Swapping side chains on a minibinder for an LprI-like protein

The target is a lysozyme inhibitor LprI-like N-terminal domain-containing protein from Paracoccaceae. The site lies across its helices, where aromatic and aliphatic side chains mix with charged ones. The structures here are models, so every effect on binding is a prediction rather than a measurement.

The target sequence: MTVDLRLLGMAFAGVLSLSGWVSAGFAQQLDCSNPVAQVEMTGCASLDYDKADAALNAVWKQAMAKAQEMDKSIGAGDVPAATILRDAQRAWIPYRDKACEAESLKARGGTLQQQLFYECLTRMTGIRTDDLASFATEY

The starting 64-residue binder: DKYEIFFRPNQWLFEQIAEAKKKGDNEKLDKLKEKLREKFKQYVDQYGEDYDEDVFNEILSKVQ

A model of the two together, with the target as the first chain:
């Protein structure tokens, strides 16, 4: 694993795509009602992920508050619910990212690859949000 | 590395920040930096870490 390549290019495969892509002078004002260029589609997929990410964070706060409420009545020697929930989230974040990296291999080497990555992030983040909402609202 | 994990899903935003800086679009640059800051606050909250402005500024400095 080369940390320098990730930091310099912000992605394993994206350095070449980024430099040629960004240098082409594409306008940064996105209209996601009818995107037609690949850079617009990728940007809109990233914005969809940002919305899913924000929804996850809102539900995360609710789920953590529920776990902390459960911890007001735990017995001696019990592992706190907040600890268990946080450990799950710490494992889930890198899993989601790696699973979506693998999913994006369907378009490996092409400009579509980053769009597929963000579409996968959005889908998996939505599933996690639903699971955390269920945790926050039951029992 | 938890900071490496933060970069990959936010790669598009880092690229937009780099582009805004290159073009000298300071209004857009400021808006994008604030968006990145909020995403970093959300990320460290889920990891159970405190937000540290100096760490965020160091991350931001590496975009360039």
């Amino acid at each position: 694993m080369t940390v320098d390549l990730r930091l310099l290019g912000m992605a394993f495969a994206g350095v070449l795509s980024l430099s040629g892509w960004v240098s082409a002078g594409f306008a940064q004002q996105l209209d996601c009602s009818n995107p037609v260029a690949q850079v617009e589609m990728t940007g809109c997929a990233s914005l969809d992920y940002d919305k899913a990410d924000a929804a996850l964070n809102a539900v995360w706060k609710q789920a953590m508050a529920k776990a902390q409420e459960m911890d007001k009545s735990i017995g001696a020697g019990d592992v706190p619910a907040a600890t268990i929930l946080r450990d799950a989230q710490r494992a889930w974040i890198p899993y989601r990212d790696k699973a979506c990296e693998a999913e994006s291999l369907k378009a490996r080497g092409g400009t579509l690859q980053q769009q597929l990555f963000y579409e996968c992030l959005t889908r998996m983040t939505g599933i996690r949000t639903d699971d955390l909402a269920s945790f926050a609202t039951e029992y | 590395d938890k900071y490496e994990i933060f970069f990959r899903p936010n790669q598009w935003l880092f690229e937009q920040i780099a582009e805004a800086k290159k073009k000298g679009d300071n209004e857009k640059l400021d808006k994008l930096k604030e968006k990145l800051r909020e995403k970093f606050k959300q990320y460290v909250d889920q990891y159970g870490e405190d937000y540290d402005e100096d760490v965020f500024n160091e991350i931001l400095s590496k975009v360039q």

Each trial modifies the current lead, initially the starting binder, and is compared with it. Swapped residues always belong to the binder, and the residues they touch belong to the target.

What happens with glutamine 16 to tyrosine, lysine 35 to tyrosine and tyrosine 43 to tryptophan? Gln16 has no lasting contact, Lys35 salt-bridges Asp50, and Tyr43 rests on Ile93.

Prediction: The ranking holds level, and the lead stays. In a different pose, Tyr16 meets Phe26 and Val39, while Tyr35 packs around Leu47 and hydrogen-bonds to Ser46 and Asp50. Trp43 loses Ile93, so gains and losses may cancel.

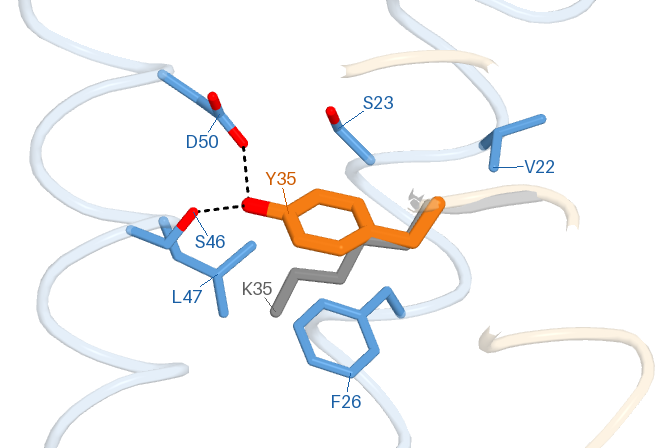
Lysine 35 to tyrosine near Ser46, Leu47 and Asp50, with the old binder overlaid on the new pose; old side chain gray, new orange, target residues blue. In every panel, a dashed line is a polar contact in that particular model; the text follows the consensus of the predictions, so the two can differ.

What does glutamate 19 to alanine do? Glu19, on the binder's second helix, grazes Phe26.

Prediction: Binding is essentially unchanged in the calculation. Ala19 has no steady partner, suggesting that the glutamate contributes little.

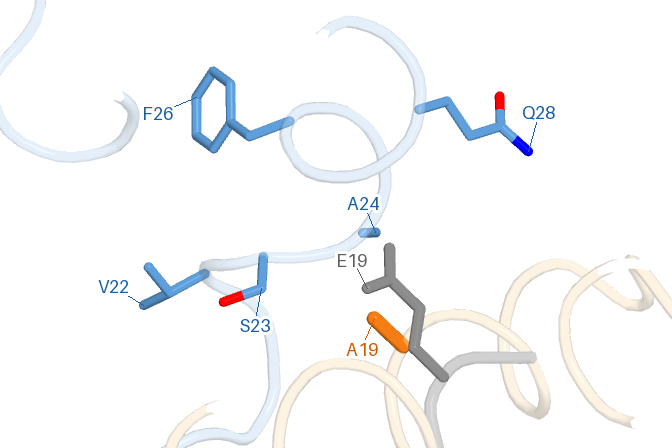
Glutamate 19 to alanine, with the target's Ser23 and Phe26.

How about glutamate 19 to isoleucine, at that same light contact with Phe26?

Prediction: It ranks about the same. Ile19 packs against Ser23, Phe26 and Ala27 in the target's hydrophobic N-terminal stretch, with no apparent reward.

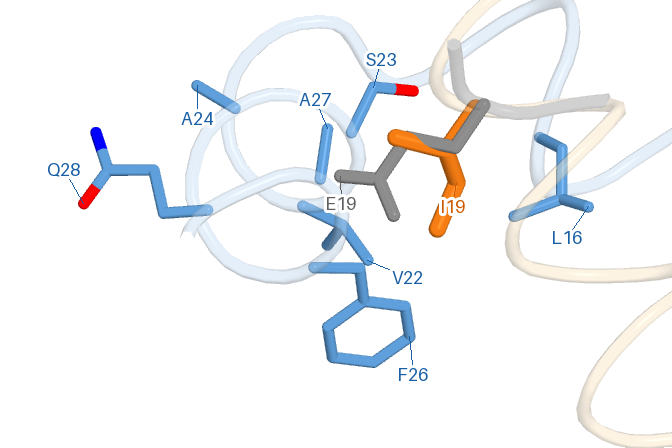
Glutamate 19 to isoleucine, with the target's Ser23, Phe26 and Ala27.

What about glutamate 15 to leucine, one turn earlier? Glu15 only brushes Gln114.

Prediction: The calculation has no preference. Leu15 finds Phe12 and Val15, and the binder's Gln42 and Gln46 gain hydrogen bonds to Asn57. These additions do not explain the flat result.

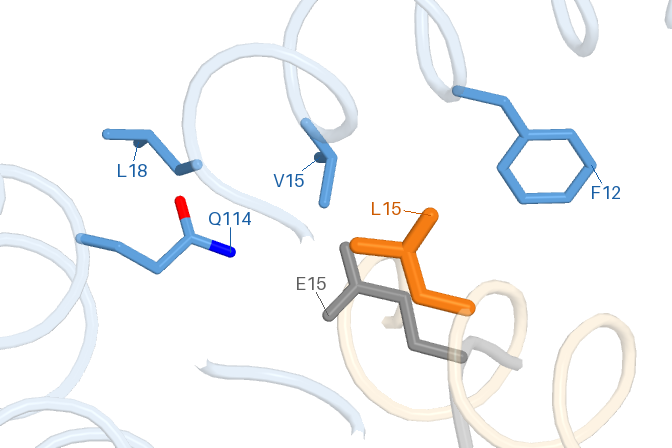
Glutamate 15 to leucine, with the target's Phe12, Val15 and Gln114.

How does glutamate 19 to leucine fare? It again replaces the side chain skimming Phe26.

Prediction: Another tie, leaving the starting binder as lead. The pose shifts and Leu19 scarcely reaches Ala11. Position 19 seems indifferent to the side chains tried.

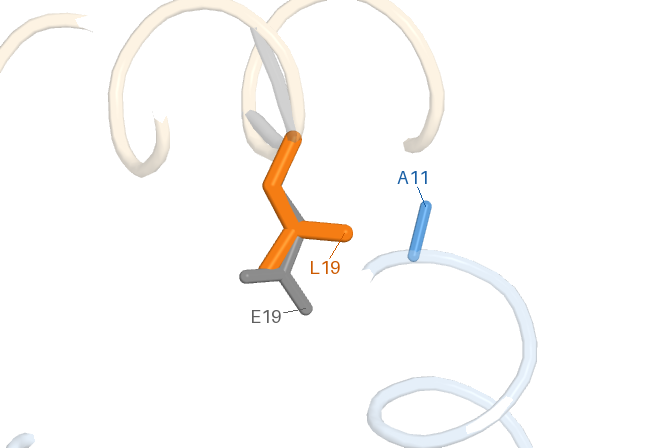
Glutamate 19 to leucine near the target's Ala11, with the old binder overlaid on the new pose.

What follows from glutamine 42 to glycine? Gln42, on the binder's third helix, lies against Asn57.

Prediction: The swap is predicted to improve binding and gives a new lead. Gly42 hardly touches Asn57, but the binder's Gln46 now hydrogen-bonds to it and packs against Leu56 and Ile93. The binder's Lys35 loses its packing on Asp50. Glycine usually costs helix stability, but removing this side chain plausibly lets Gln46 settle closer to the target.

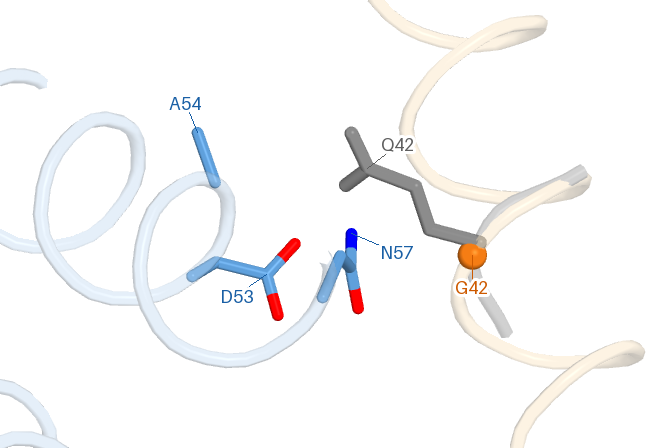
Glutamine 42 to glycine, with the target's Asp53, Ala54 and Asn57.

What of arginine 8 to tyrosine, alanine 18 to proline and glutamate 58 to methionine? Arg8 salt-bridges Glu101 and leans on Phe117, Ala18 has no stable partner, and Glu58 grazes Leu5.

Prediction: The trio ranks alongside the current lead and is set aside. Tyr8 keeps Phe117, adds Asp97 and hydrogen-bonds to Glu101, perhaps standing in for the salt bridge. Pro18 and Met58 make no lasting contact, and the binder's Lys39 stops packing on Asp50.

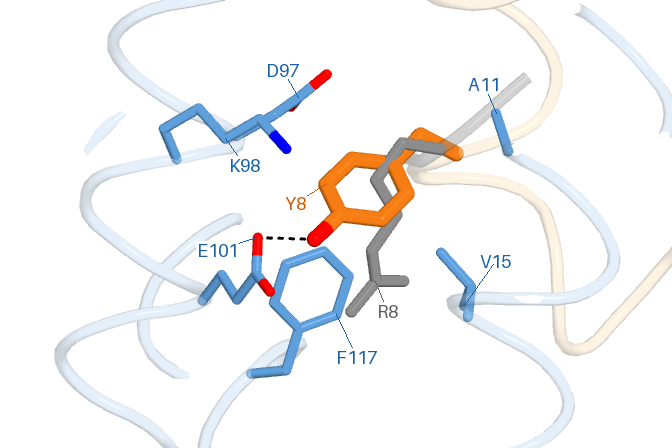
Arginine 8 to tyrosine, with the target's Asp97, Glu101 and Phe117.

What comes of alanine 18 to tryptophan, lysine 28 to arginine and lysine 62 to valine? None of the old residues consistently touches the target in the current lead.

Prediction: The ranking barely moves. Trp18 reaches Leu16 and Trp21, Arg28 meets Gln28, and Val62 meets Phe12. All these partners lie toward the target's N-terminus, where extra packing appears to count for little.

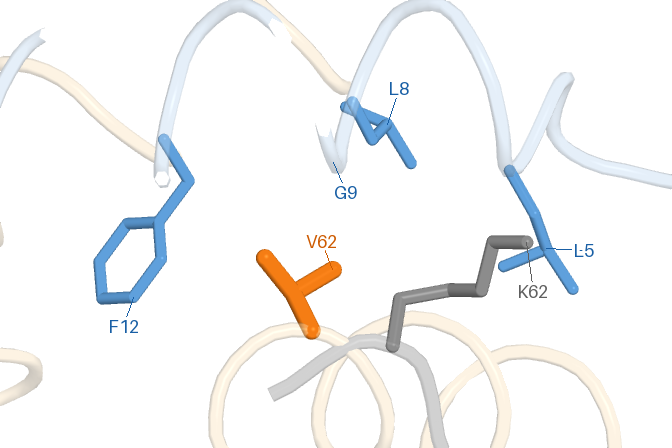
Lysine 62 to valine, with the target's Leu8 and Phe12.

What does lysine 23 to glutamate do? Lys23, on the second helix, lightly touches Phe26.

Prediction: The charge reversal is neutral in the calculation. The pose shifts and Glu23 holds no contact, probably because this position is peripheral.

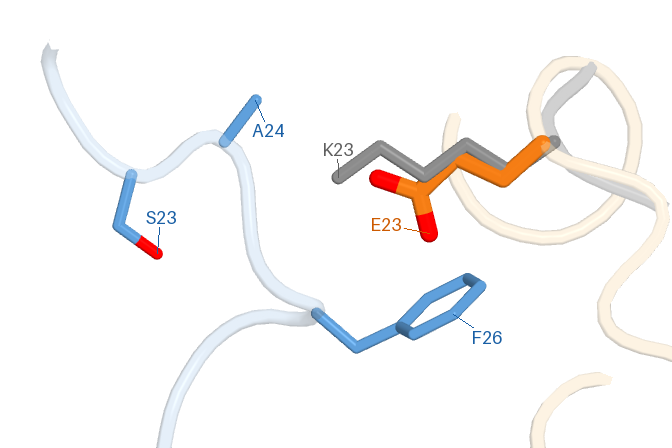
Lysine 23 to glutamate, with the target's Ser23, Ala24 and Phe26.

How do leucine 13 to isoleucine, tyrosine 47 to valine and valine 63 to tyrosine fare together? Leu13 has no steady partner, Tyr47 packs on Arg90 and Ile93 with a backbone hydrogen bond to Arg90, and Val63 touches Phe12.

Prediction: The combination is favored by the calculation, and all three swaps join the current lead. Val47 keeps both interactions with Arg90 but releases Ile93, Ile13 skims Asp50, and Tyr63 has no lasting contact. The pose shifts, and the binder's Lys39 and Gln46 lose packing on Asp50 and Ile93, respectively. A smaller residue at 47 may ease the fit, but the contacts offer no clear explanation, and no swap can be credited alone.

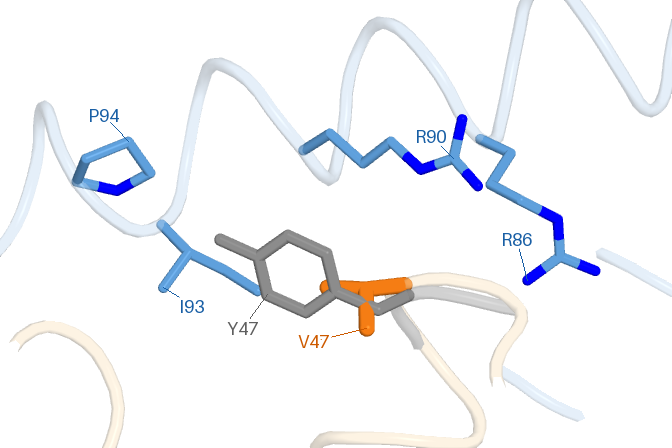
Tyrosine 47 to valine, with the target's Arg86, Arg90 and Ile93.

What about glutamate 27 to tryptophan? Glu27, early in the third helix, makes no persistent contact.

Prediction: It ranks level. Trp27 finds no stable partner either, so its large ring probably goes unused.

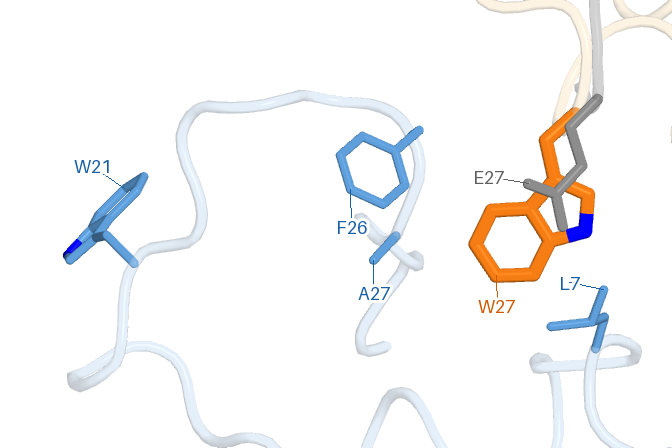
Glutamate 27 to tryptophan, with the target's Trp21 and Phe26.

What happens with proline 9 to tyrosine, aspartate 45 to glycine and valine 47 to alanine? Pro9, in a loop, sits on Tyr49 and Asp97 with a backbone hydrogen bond to Tyr118. Asp45 salt-bridges Lys61 and has backbone hydrogen bonds with Trp60 and Arg86. Val47 holds Arg90.

Prediction: This set is predicted to impair binding sharply and is dropped. Tyr9 adds packing on Arg96, Phe117 and Leu121, and hydrogen bonds to Arg96 and the backbone of Ile93 and Asp97. The binder's Ile5 and Arg8 gain contacts too. However, Gly45 loses Lys61 and Trp60, and Ala47 keeps only its backbone bond. Those losses, or strain from fitting a ring into the loop, could be responsible.

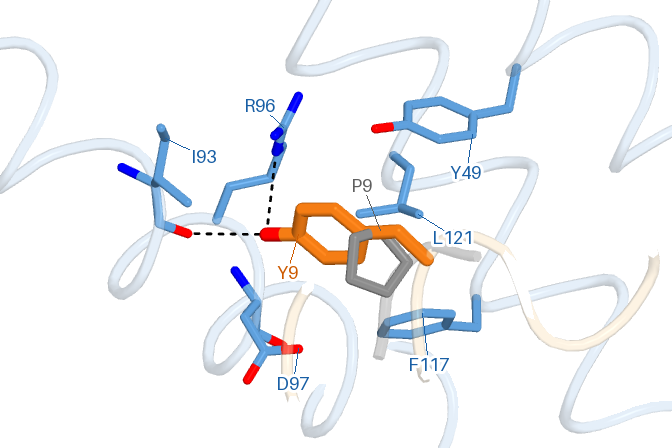
Proline 9 to tyrosine, with the target's Tyr49, Arg96, Asp97 and Phe117.

How about proline 9 to isoleucine, lysine 23 to glutamate and valine 47 to leucine? Pro9 contacts Tyr49, Asp97 and Tyr118, Lys23 now has no steady partner, and Val47 lies against Arg90.

Prediction: The calculation finds little difference, and the lead stands. Ile9 keeps Tyr49 and Tyr118 and trades Asp97 for Leu121. Glu23 hydrogen-bonds to Gln28, and Leu47 moves its packing to Ile93. The binder's Ile5 and Arg8 again gain contacts, while its Asp45 loses the Trp60 bond. Proline itself seems dispensable.

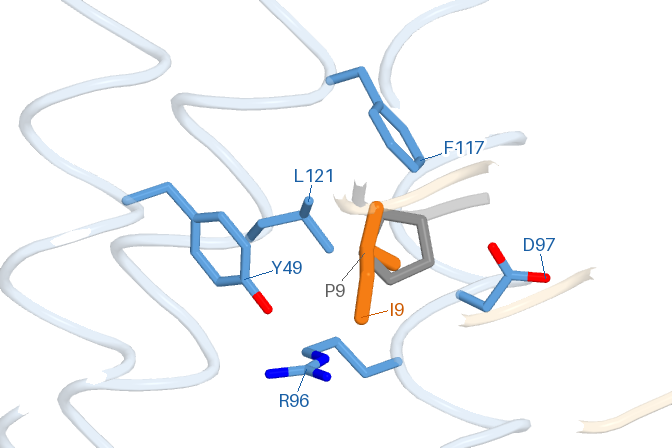
Proline 9 to isoleucine, with the target's Tyr49, Asp97 and Leu121.

What does glutamate 15 to isoleucine do? Glu15 still just brushes Gln114.

Prediction: No appreciable change in ranking. Ile15 has no lasting partner, and that faint contact is apparently expendable.

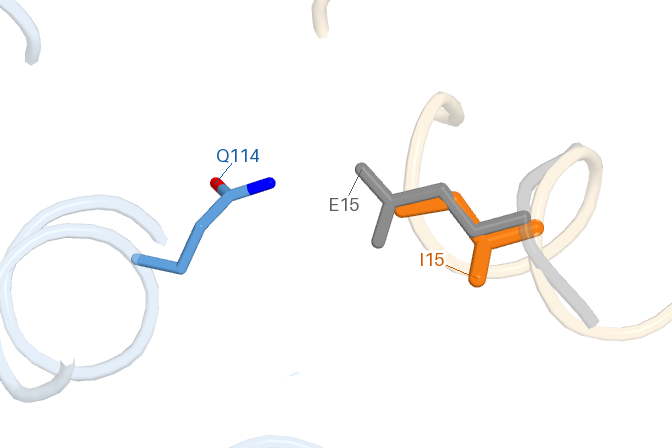
Glutamate 15 to isoleucine, with the target's Gln114.

What about aspartate 45 to serine? Asp45 pairs with Lys61 and makes backbone bonds with Trp60 and Arg86.

Prediction: Modeled binding stays about the same. Ser45 keeps both backbone bonds, while the salt bridge disappears, as does the backbone bond from the binder's Gln46 to Arg86. The charge pair looks optional, perhaps because water weakens such surface interactions.

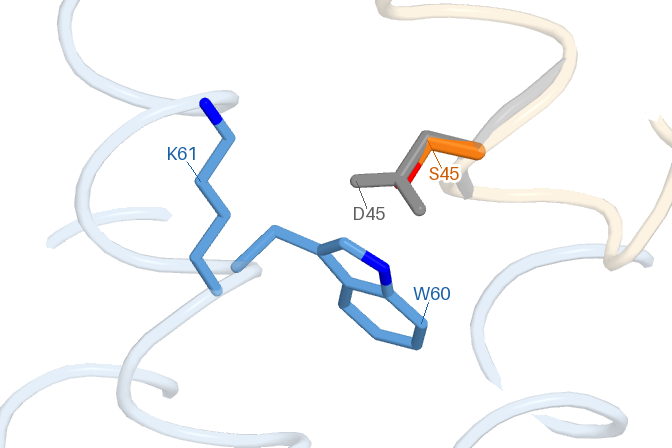
Aspartate 45 to serine, with the target's Trp60 and Lys61.

What follows from arginine 8 to valine, lysine 28 to histidine and valine 47 to glutamine? Arg8 rests on Phe117, Lys28 has no regular contact, and Val47 holds Arg90.

Prediction: The set ties with the current lead and is not kept. Val8 touches Asp97 instead, His28 meets Phe26, and the binder's Asp45 loses its Trp60 bond. Gln47 retains only the backbone bond to Arg90, suggesting latitude in that side chain.

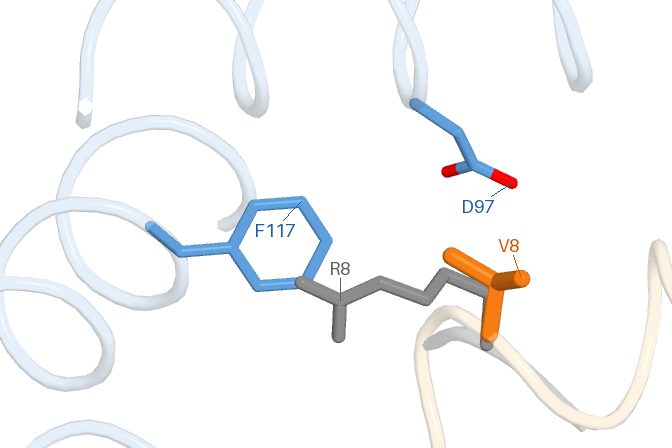
Arginine 8 to valine, with the target's Asp97 and Phe117.

How does glutamine 46 to histidine fare? Gln46 nestles against Leu56, Trp60 and Gln89, hydrogen-bonds to Asn57 and Gln89, and has a backbone bond with Arg86.

Prediction: It ranks much the same. His46 preserves all of this and adds packing on Asn57 and Ile93. Like glutamine, histidine can donate and accept hydrogen bonds, which likely makes it a fair substitute.

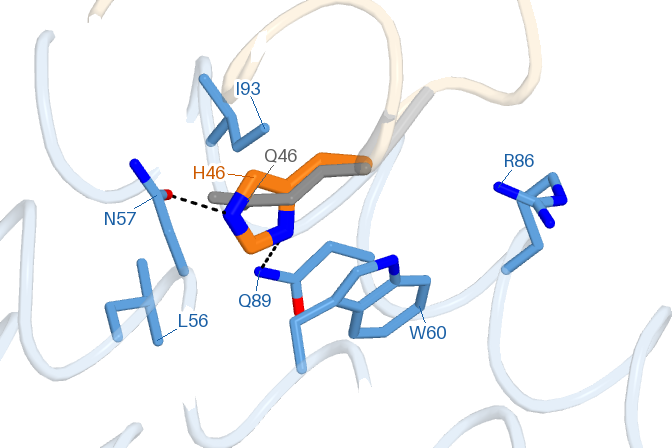
Glutamine 46 to histidine, with the target's Asn57, Trp60, Gln89 and Ile93.

What comes of glutamate 15 to tyrosine, at the glancing contact with Gln114?

Prediction: The calculation is indifferent. Tyr15 makes no steady contact, consistent with a position outside the core interface.

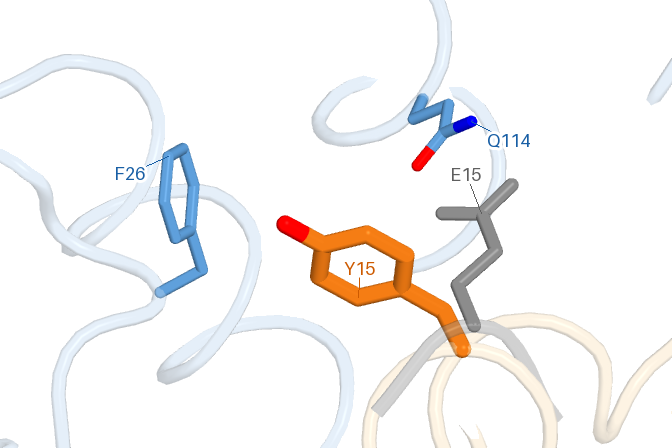
Glutamate 15 to tyrosine, with the target's Phe26 and Gln114.

What happens with proline 9 to tyrosine, aspartate 45 to glutamate and glycine 48 to aspartate? Pro9 contacts Tyr49, Asp97 and Tyr118, Asp45 engages Trp60, Lys61 and Arg86, and Gly48, in a loop, grazes Arg86 and Arg90.

Prediction: The design ranks far worse and is discarded. Tyr9 rebuilds its earlier network, and Asp48 salt-bridges both arginines. Glu45 packs on Trp60 and Lys61 but loses its bonds to them, and the binder's Val47 stops packing on Arg90. Tyr9 is a suspect in both steep drops, but each also changes position 45 and a nearby residue, so the cause remains open.

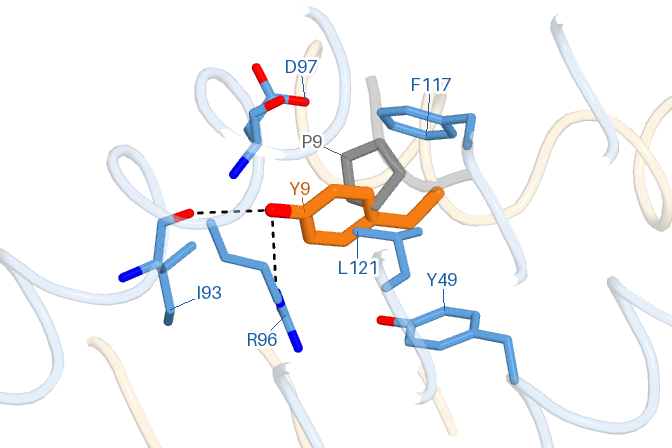
Proline 9 to tyrosine, with the target's Ile93, Arg96, Asp97 and Leu121.

The best design overall carries leucine 13 to isoleucine, glutamine 42 to glycine, tyrosine 47 to valine and valine 63 to tyrosine. It ranks far better than the start, with a confidently predicted interface.

Its sequence: DKYEIFFRPNQWIFEQIAEAKKKGDNEKLDKLKEKLREKFKGYVDQVGEDYDEDVFNEILSKYQ

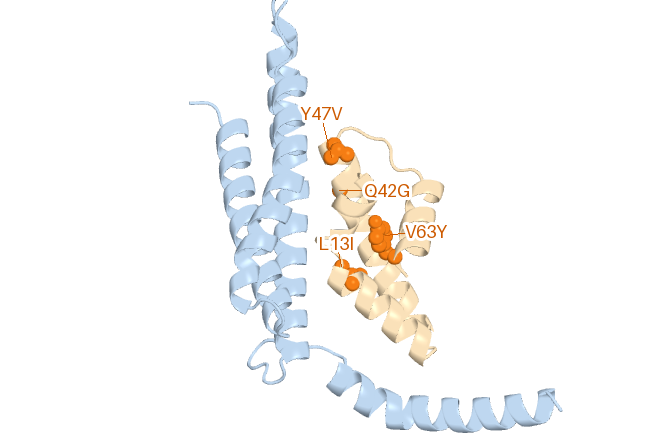
The final complex, target pale blue and binder pale orange, with side chains that differ from the start as orange spheres.

The predictions favor a binder anchored by its first loop, the start of its second helix and its third helix. Proline or isoleucine at 9 suits the target's Tyr49, with the binder's Arg8 beside it on Phe117. The binder's Trp12 covers Val39, Thr42, Gly43, Ser46 and Tyr118, and positions 9, 11 and 12 make backbone bonds with Tyr118. Lysines at 35 and 39 complement the target's acidic Asp50 and Asp53, while the binder's Tyr43 covers Ile93. Positions 11, 12 and 39 are never varied, so their roles rest on contacts alone.

Along the third helix, the calculation favors glycine over glutamine at 42 and accepts aspartate or serine at 45. Glutamine or histidine at 46 supplies hydrogen bonds to the target's Asn57 and Gln89. Valine at 47 fits against Arg90, though other side chains keep the backbone bond. The predictions give no reason to chase the target's N-terminal stretch, and they argue against tyrosine at 9 combined with glycine or glutamate at 45, however many new contacts it brings.